Mutating a minibinder against a MarR-type protein

The target was an HTH marR-type domain-containing protein from unclassified Eubacteriales.

Target sequence: MIKESSTLNELLVKNFKDILRTEEKVLNNKEETKELSMNEIHTLEIIGIDGQQIMSDISRKLRITISTLSITISRLLKKGYIQKVKSDTDRRAIKICLTEKGIIAFKLHEQFHKEMIDAVMKELSIGEFEVIIGFLDRINKFFSNKYKLS

Starting binder sequence: MSKELAVHSLFFVEKSKSNLEEMEKETKDSKRKELIRAAISVAEGLIRLLEFEIDEIEEEEEEENQ

Computed backbone of the complex, before any changes:
Amino acid sequence: MIKESSTLNELLVKNFKDILRTEEKVLNNKEETKELSMNEIHTLEIIGIDGQQIMSDISRKLRITISTLSITISRLLKKGYIQKVKSDTDRRAIKICLTEKGIIAFKLHEQFHKEMIDAVMKELSIGEFEVIIGFLDRINKFFSNKYKLS
Amino acid sequence: MSKELAVHSLFFVEKSKSNLEEMEKETKDSKRKELIRAAISVAEGLIRLLEFEIDEIEEEEEEENQ
């Protein structure tokens, strides 16, 4: 059981790596996004098309340190995808929002995700999803029981 | 699984779930709605699994900082 769970975790790791690599290759084929890393794209997603975000909120959502985020923010500023604006309520707080270039990149990435989901929904049957649900349910029950026993 | 991979995977699945929820609201056919709801259930299961992984990694980081 533990050995089988470890093997399954390795399978999930491989599949997510492959999916994310494919997503990155798709981004690299488009002029508007080809210079962006996955970290940079996810930062644009956290900021959002209508949002203004402070550094601490962005770093918390990305689950990285502010020092690590500062590097990504510096790159995005230099590339012209984001801009700094002053907070109306706290003059020491610097808010970050997307530029027009950032909005275009954000929308192209969002379109990719929507097209991918549409394609998956055309290929899979409810029976296939039910098998996956049953499998995930068994894994999640195992973790729930482990917490209760410990 | 690295924390970076787990977090990126979580973002991917959460975005996928959001898109499926939008798709469900726009879909009129009851059989297709049922299929979309099943896909949402898969996404929810993956999110729970990835959150377990991230929580476990963050606990290890906390121990190393002690």

All structures here were modeled rather than measured, so every effect on binding is a prediction.

The first candidate, Lys15Leu/Asn19Ile in the binder's first helix, was predicted to bind more tightly than the starting design. Lys15 had formed a salt bridge with target Glu110 and rested against His113; leucine kept only the His113 contact. Asn19 had touched target Lys114, whereas isoleucine also reached His113 and Ile117. Covering this part of the target's helix with nonpolar side chains probably outweighed the lost salt bridge. The pair became the running best.

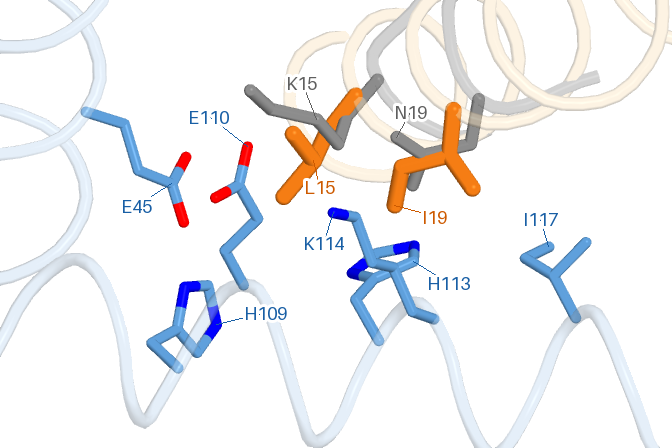
Lys15Leu/Asn19Ile near target Glu110, His113, Lys114 and Ile117, with old side chains in gray, new ones in orange and target residues in blue. The close-ups each come from a single predicted structure, whose polar contacts are dashed; the text goes by what most predictions agree on, which may be fewer bonds.

Phe11His/Met23Asn brought a large predicted loss and was discarded. In the first helix, Phe11 had lain against target His42, Ile46, Lys61 and Leu62, and Met23 against Ile117. The mutant could not be placed reliably on the target, so its contacts were unknown. Both mutations put polar groups where hydrophobic ones had been, and either could have been responsible.

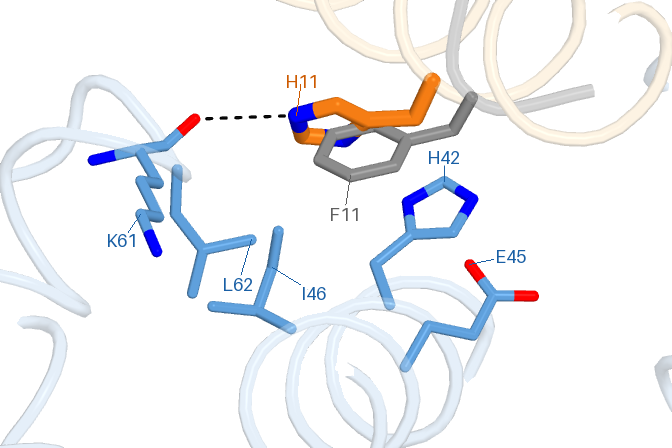
Phe11His beside target His42, Ile46, Lys61 and Leu62.

In the second helix, Leu49Val/Leu50Lys was predicted to weaken binding and was not kept. Leu49 had touched target Ile139 and Phe143, but the shorter valine reached only Phe143. Leu50 had met target Phe16, while lysine found no lasting partner. Thinner hydrophobic contact at both sites was the likely cost.

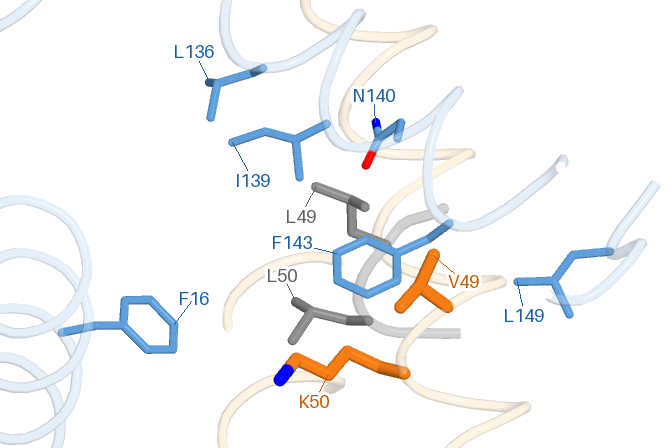
Leu49Val/Leu50Lys near target Phe16, Ile139 and Phe143.

Ile19Ala/Glu34Gln was predicted to bind more weakly, leaving the running best unchanged. Alanine retained target Lys114 but lost His113 and Ile117, the very contacts isoleucine had added. In the second helix, Gln34 only grazed target Ile126, against which the glutamate had rested. The result suggested that position 19 needed some bulk, although Gln34 may have contributed.

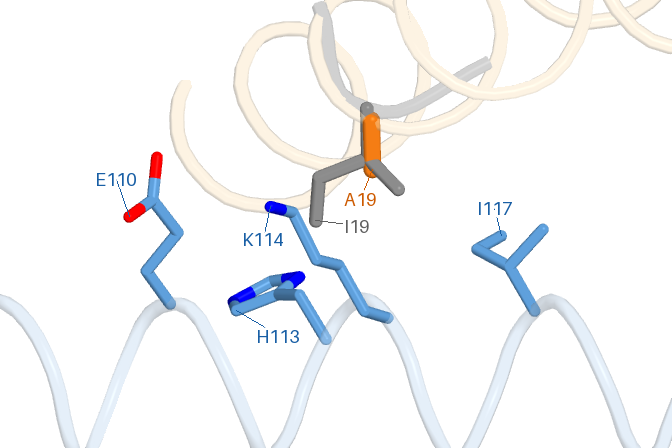
Ile19Ala facing target His113, Lys114 and Ile117.

Met1Lys/Leu20Tyr gave a predicted loss and was set aside. The binder's N-terminal methionine had covered target Leu12 and Val13, a nonpolar patch that lysine did not hold. Tyr20 touched target Ile117 just as leucine had, so the larger ring gained no new partner there.

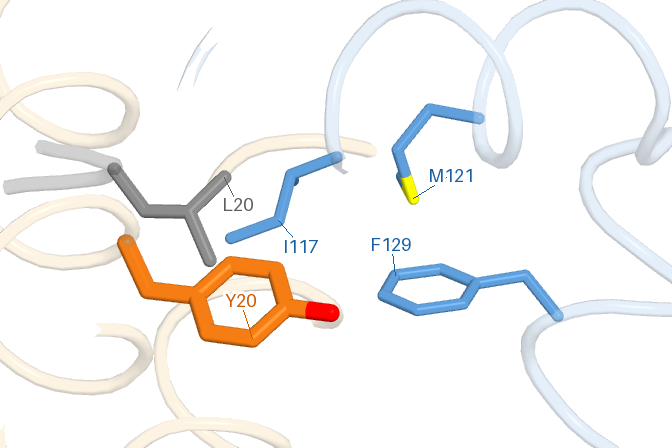
Leu20Tyr near target Ile117, Met121 and Phe129.

Leu5Arg/Asp55Tyr was predicted to weaken binding greatly and was dropped. Early in the first helix, Leu5 had packed against target Val13 and Lys17; arginine instead brought a positive charge close to that lysine. In the second helix, Asp55 gave up a salt bridge with target Arg63, and the tyrosine lay against Tyr147. Binder Glu58 also lost its bridge to Arg63. Repulsion and lost charge pairing plausibly added up.

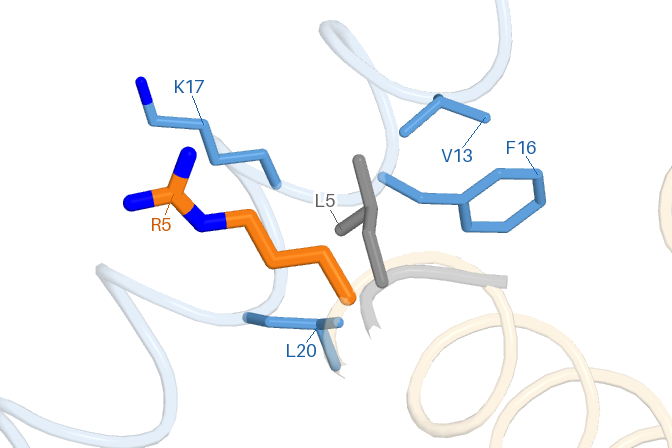
Leu5Arg beside target Val13, Phe16 and Lys17.

Ser16Asp/Ser18Lys, in the middle of the first helix, produced a predicted gain and became the running best. Asp16 preserved serine's hydrogen bond to target His113 and its contact with Ile117. Ser18 had lacked a regular partner, but lysine formed a salt bridge with target Glu110, which had lost its pairing with binder Lys15 earlier. That bridge was the clearest change, though a carboxylate may also have suited the histidine better than a hydroxyl.

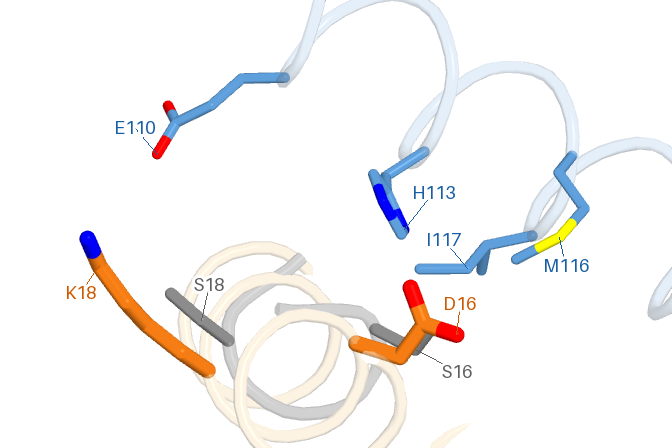
Ser16Asp/Ser18Lys near target Glu110, His113 and Ile117.

Leu15Lys/Asp16Ser restored two starting residues and was predicted to bind much more weakly, so Leu15 and Asp16 stayed. Like leucine, Lys15 touched target Glu45 and His113, and it added salt bridges to Glu23 and Glu45 and a hydrogen bond to His109. Ser16 had the same partners as aspartate, but binder Lys18 lost its bridge to Glu110. New polar contacts need not help: a charged group must shed water to enter an interface, and Lys15 may not have repaid that cost.

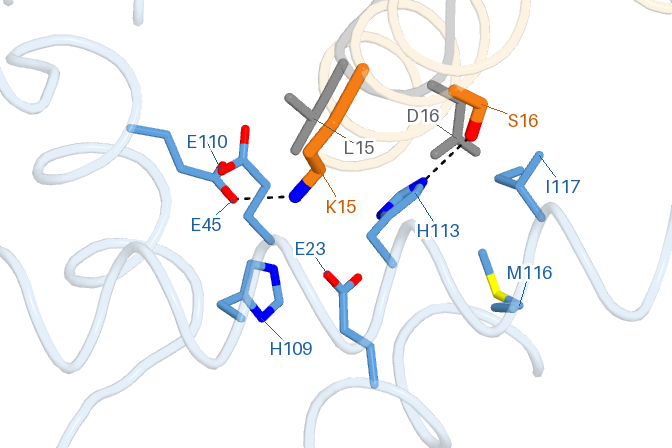
Leu15Lys/Asp16Ser among target Glu23, Glu45, His109, Glu110 and His113.

Phe12His/Glu34Lys was predicted to weaken binding and was not carried forward. The binder's Phe12, in the first helix, had nestled among target Ile19, Leu20, Glu23, His113 and Met116. Histidine made hydrogen bonds to Glu23 and His42 but lost Ile19 and Met116. Lys34 still touched target Ile126, so poorer hydrophobic filling at position 12 seemed the likelier cause.

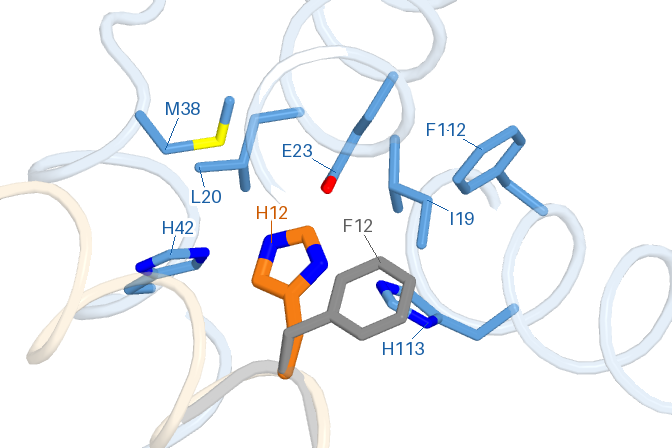
Phe12His among target Ile19, Leu20, Glu23, His42 and His113.

A predicted loss followed from Leu15Pro/Ala39Arg, and neither mutation was kept. Pro15 still touched target Glu45 and His113, and Arg39, in the second helix, still touched Phe129. However, the bridge from binder Lys18 to target Glu110 vanished, and binder Glu22 approached that like-charged residue. Proline cannot donate a backbone hydrogen bond and may have distorted the first helix.

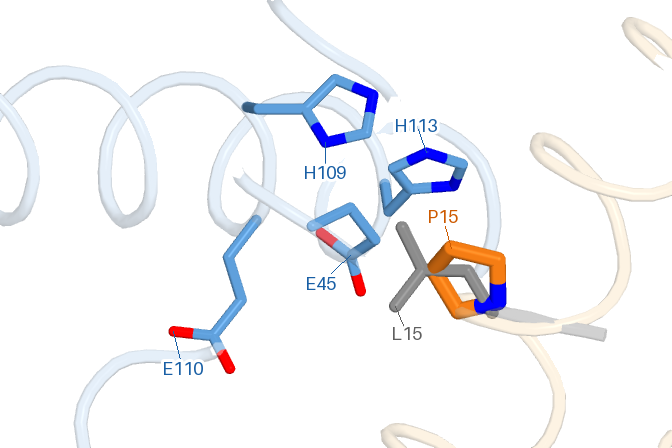
Leu15Pro near target Glu45, Glu110 and His113.

Phe12Arg/Leu49Ile was predicted to bind far more weakly and was abandoned. Phe12 had filled its largely nonpolar pocket, while Leu49 had touched target Leu12, Ile139 and Phe143 and made a backbone hydrogen bond with Asn140. No trustworthy arrangement of the mutant complex emerged. A charge in the pocket was the more obvious suspect, but isoleucine's different branching could also have mattered.

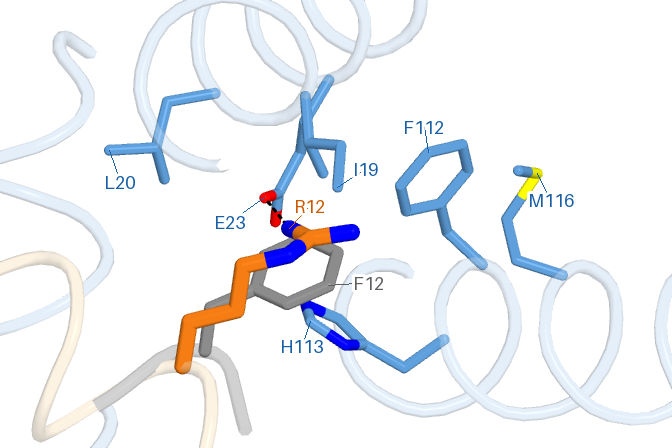
Phe12Arg at target Ile19, Leu20, Glu23, His113 and Met116.

Leu46Phe/Arg48Lys, in the second helix, left predicted binding about the same, and the running best stood. Leu46 had rested on target Leu136, whereas phenylalanine merely brushed Asn140. Position 48 exchanged faint contacts with target Asp137 and Asn140 for faint ones with Leu149 and Ser150. Binder His8 gained a hydrogen bond to target Glu23, so small gains and losses may have canceled.

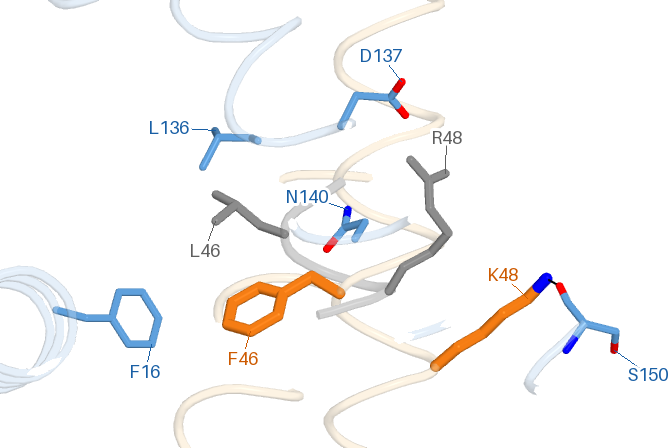
Leu46Phe/Arg48Lys near target Leu136, Asp137, Asn140 and Ser150.

Gly45Tyr/Glu53Val, also in the second helix, made little predicted difference and was not adopted. Tyrosine kept glycine's backbone hydrogen bond to target Asn140, added packing against Ile133, Leu136 and Asp137, and hydrogen-bonded to Asp137. Val53 hardly touched target Leu12, and the glutamate's salt bridge to target Lys3 was lost. The added contacts evidently brought no net benefit in this pairing.

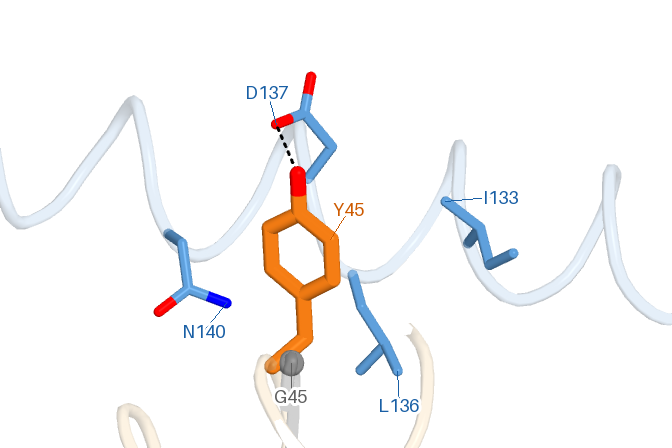
Gly45Tyr against target Ile133, Leu136, Asp137 and Asn140.

Phe11Leu/Glu53Met was predicted to strengthen binding and became the running best. Leu11 kept target His42 and Ile46 but no longer touched Glu45. Met53 gave up the bridge to target Lys3 and only skimmed Asn9 and Leu12. The mutated residues' own contacts did not explain the gain. Nearby, binder Lys3 gained a hydrogen bond to the backbone of target Arg63, and binder Val7 and His8 reached target Leu62 and Met38, respectively. The smaller leucine may have let the first helix settle better.

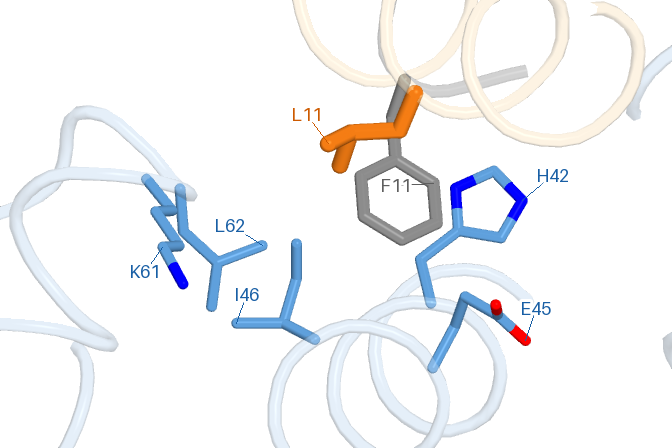
Phe11Leu beside target His42, Glu45 and Ile46.

With Arg48Tyr/Glu63Trp, predicted binding was essentially unchanged, so the running best remained. Arg48 had by now formed a salt bridge with target Asp137, and tyrosine traded it for packing against Asn140. Position 63, near the binder's C-terminus, had no consistent target contact with either side chain. The bridge appeared to be replaceable.

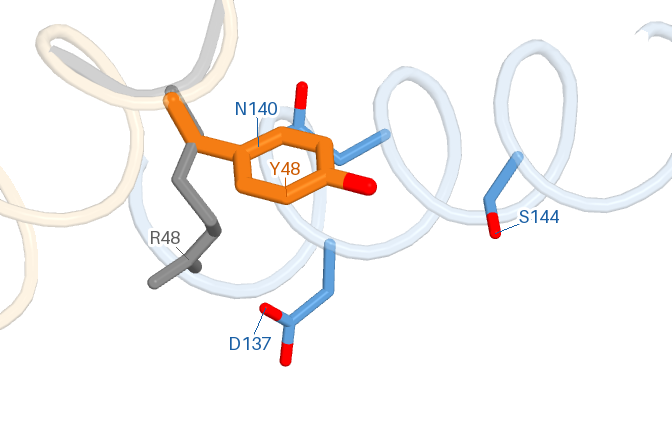
Arg48Tyr near target Asp137 and Asn140.

Phe12Leu/Met53Gln led to a predicted loss and was discarded. Leucine held on to target Ile19, Leu20 and His113 but lost Glu23, Phe112 and Met116. Gln53 made the same faint contacts as methionine. Alongside the histidine and arginine results, this suggested that the pocket needed a side chain that was large as well as hydrophobic.

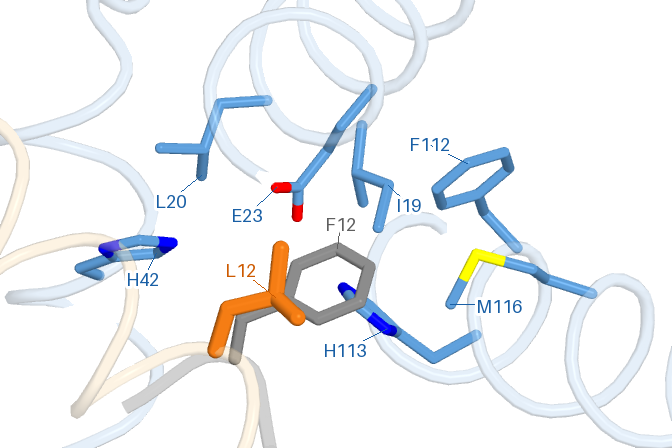
Phe12Leu among target Ile19, Leu20, Phe112, His113 and Met116.

Ser9Phe/Glu60Ile was predicted to bind more weakly and was not retained. In the first helix, Ser9 had touched target Phe16, and phenylalanine extended to Ile19 and Leu20 as well. Position 60 stayed clear of the target before and after. The contacts that binder Lys3, Val7 and His8 had gained with Phe11Leu/Glu53Met disappeared, suggesting that the bulky ring nudged the helix out of place.

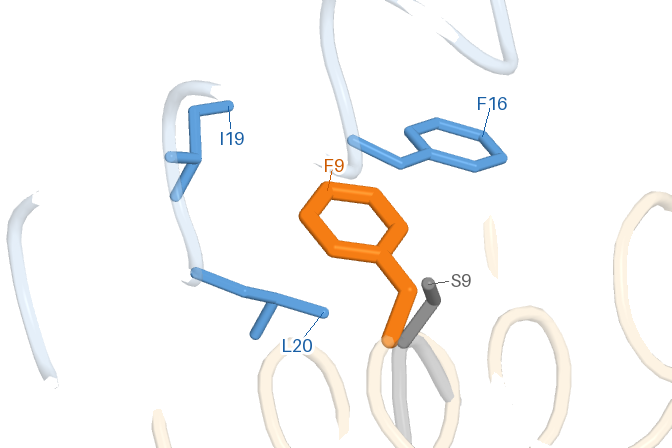
Ser9Phe against target Phe16, Ile19 and Leu20.

Leu35Val/Leu46Trp, in the second helix, was predicted to weaken binding and was rejected. Valine kept target Ile126 and Phe129 but lost Met121. Trp46 left target Leu136 for Leu12, Phe16 and Ile139, while binder Arg32 lost a salt bridge with target Asp118. Shortening one side chain and enlarging another may have shifted how the helix sat.

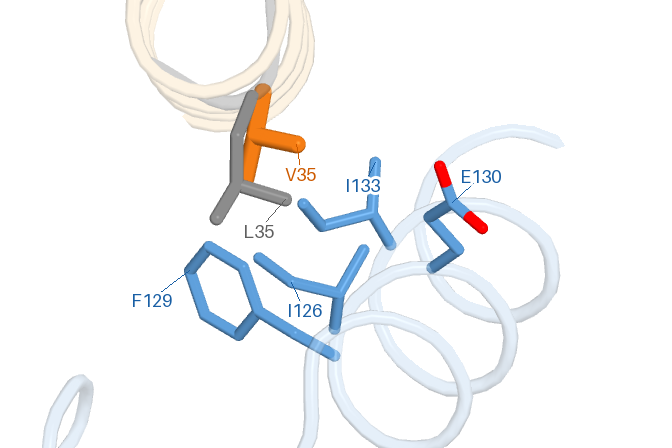
Leu35Val near target Ile126 and Phe129, with the old binder laid onto the new pose.

The best design overall carried Phe11Leu/Lys15Leu/Ser16Asp/Ser18Lys/Asn19Ile/Glu53Met. It had a confidently modeled interface and was predicted to bind much more tightly than the start.

Final binder sequence: MSKELAVHSLLFVELDKKILEEMEKETKDSKRKELIRAAISVAEGLIRLLEFMIDEIEEEEEEENQ

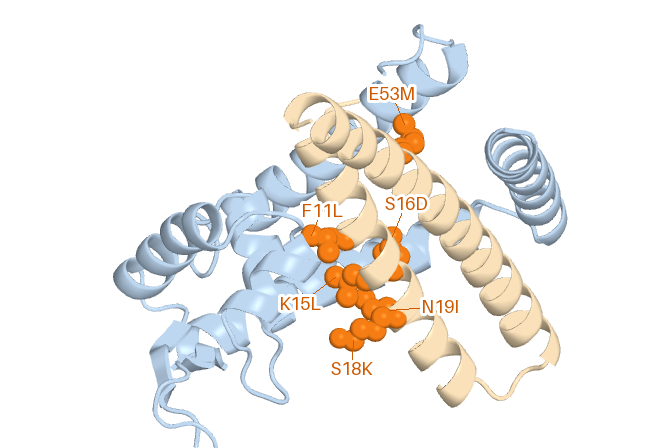
The whole final complex, with the target in pale blue, the binder in pale orange and side chains that differ from the start as orange spheres.

Because the mutations came in pairs, no single residue's contribution was isolated, but the predictions favored a consistent pattern. On the binder's first helix, they favored phenylalanine at 12 for the pocket lined by target Ile19, Leu20, Phe112, His113 and Met116. Around it they preferred leucine at 11 against target His42 and Ile46, leucine at 15 and isoleucine at 19 over target His113, and a small residue at 9. Polar side chains fitted where they had a suitable partner, as Asp16 did with target His113 and Lys18 with Glu110.

Elsewhere, the predictions favored keeping the binder's Met1 and Leu5 on target Val13, Leu35 on Met121 and Phe129, Leu49 on Ile139 and Phe143, and Leu50 on Phe16, with acidic residues near Arg63. Binder positions 45 and 48 appeared more tolerant. The changes to avoid, by these predictions, were polar or charged replacements for hydrophobic anchors, positive charge beside target Lys17, proline within the first helix, shortening the side chains at 12, 19, 35 or 49, and bulk that added contacts at its neighbors' expense.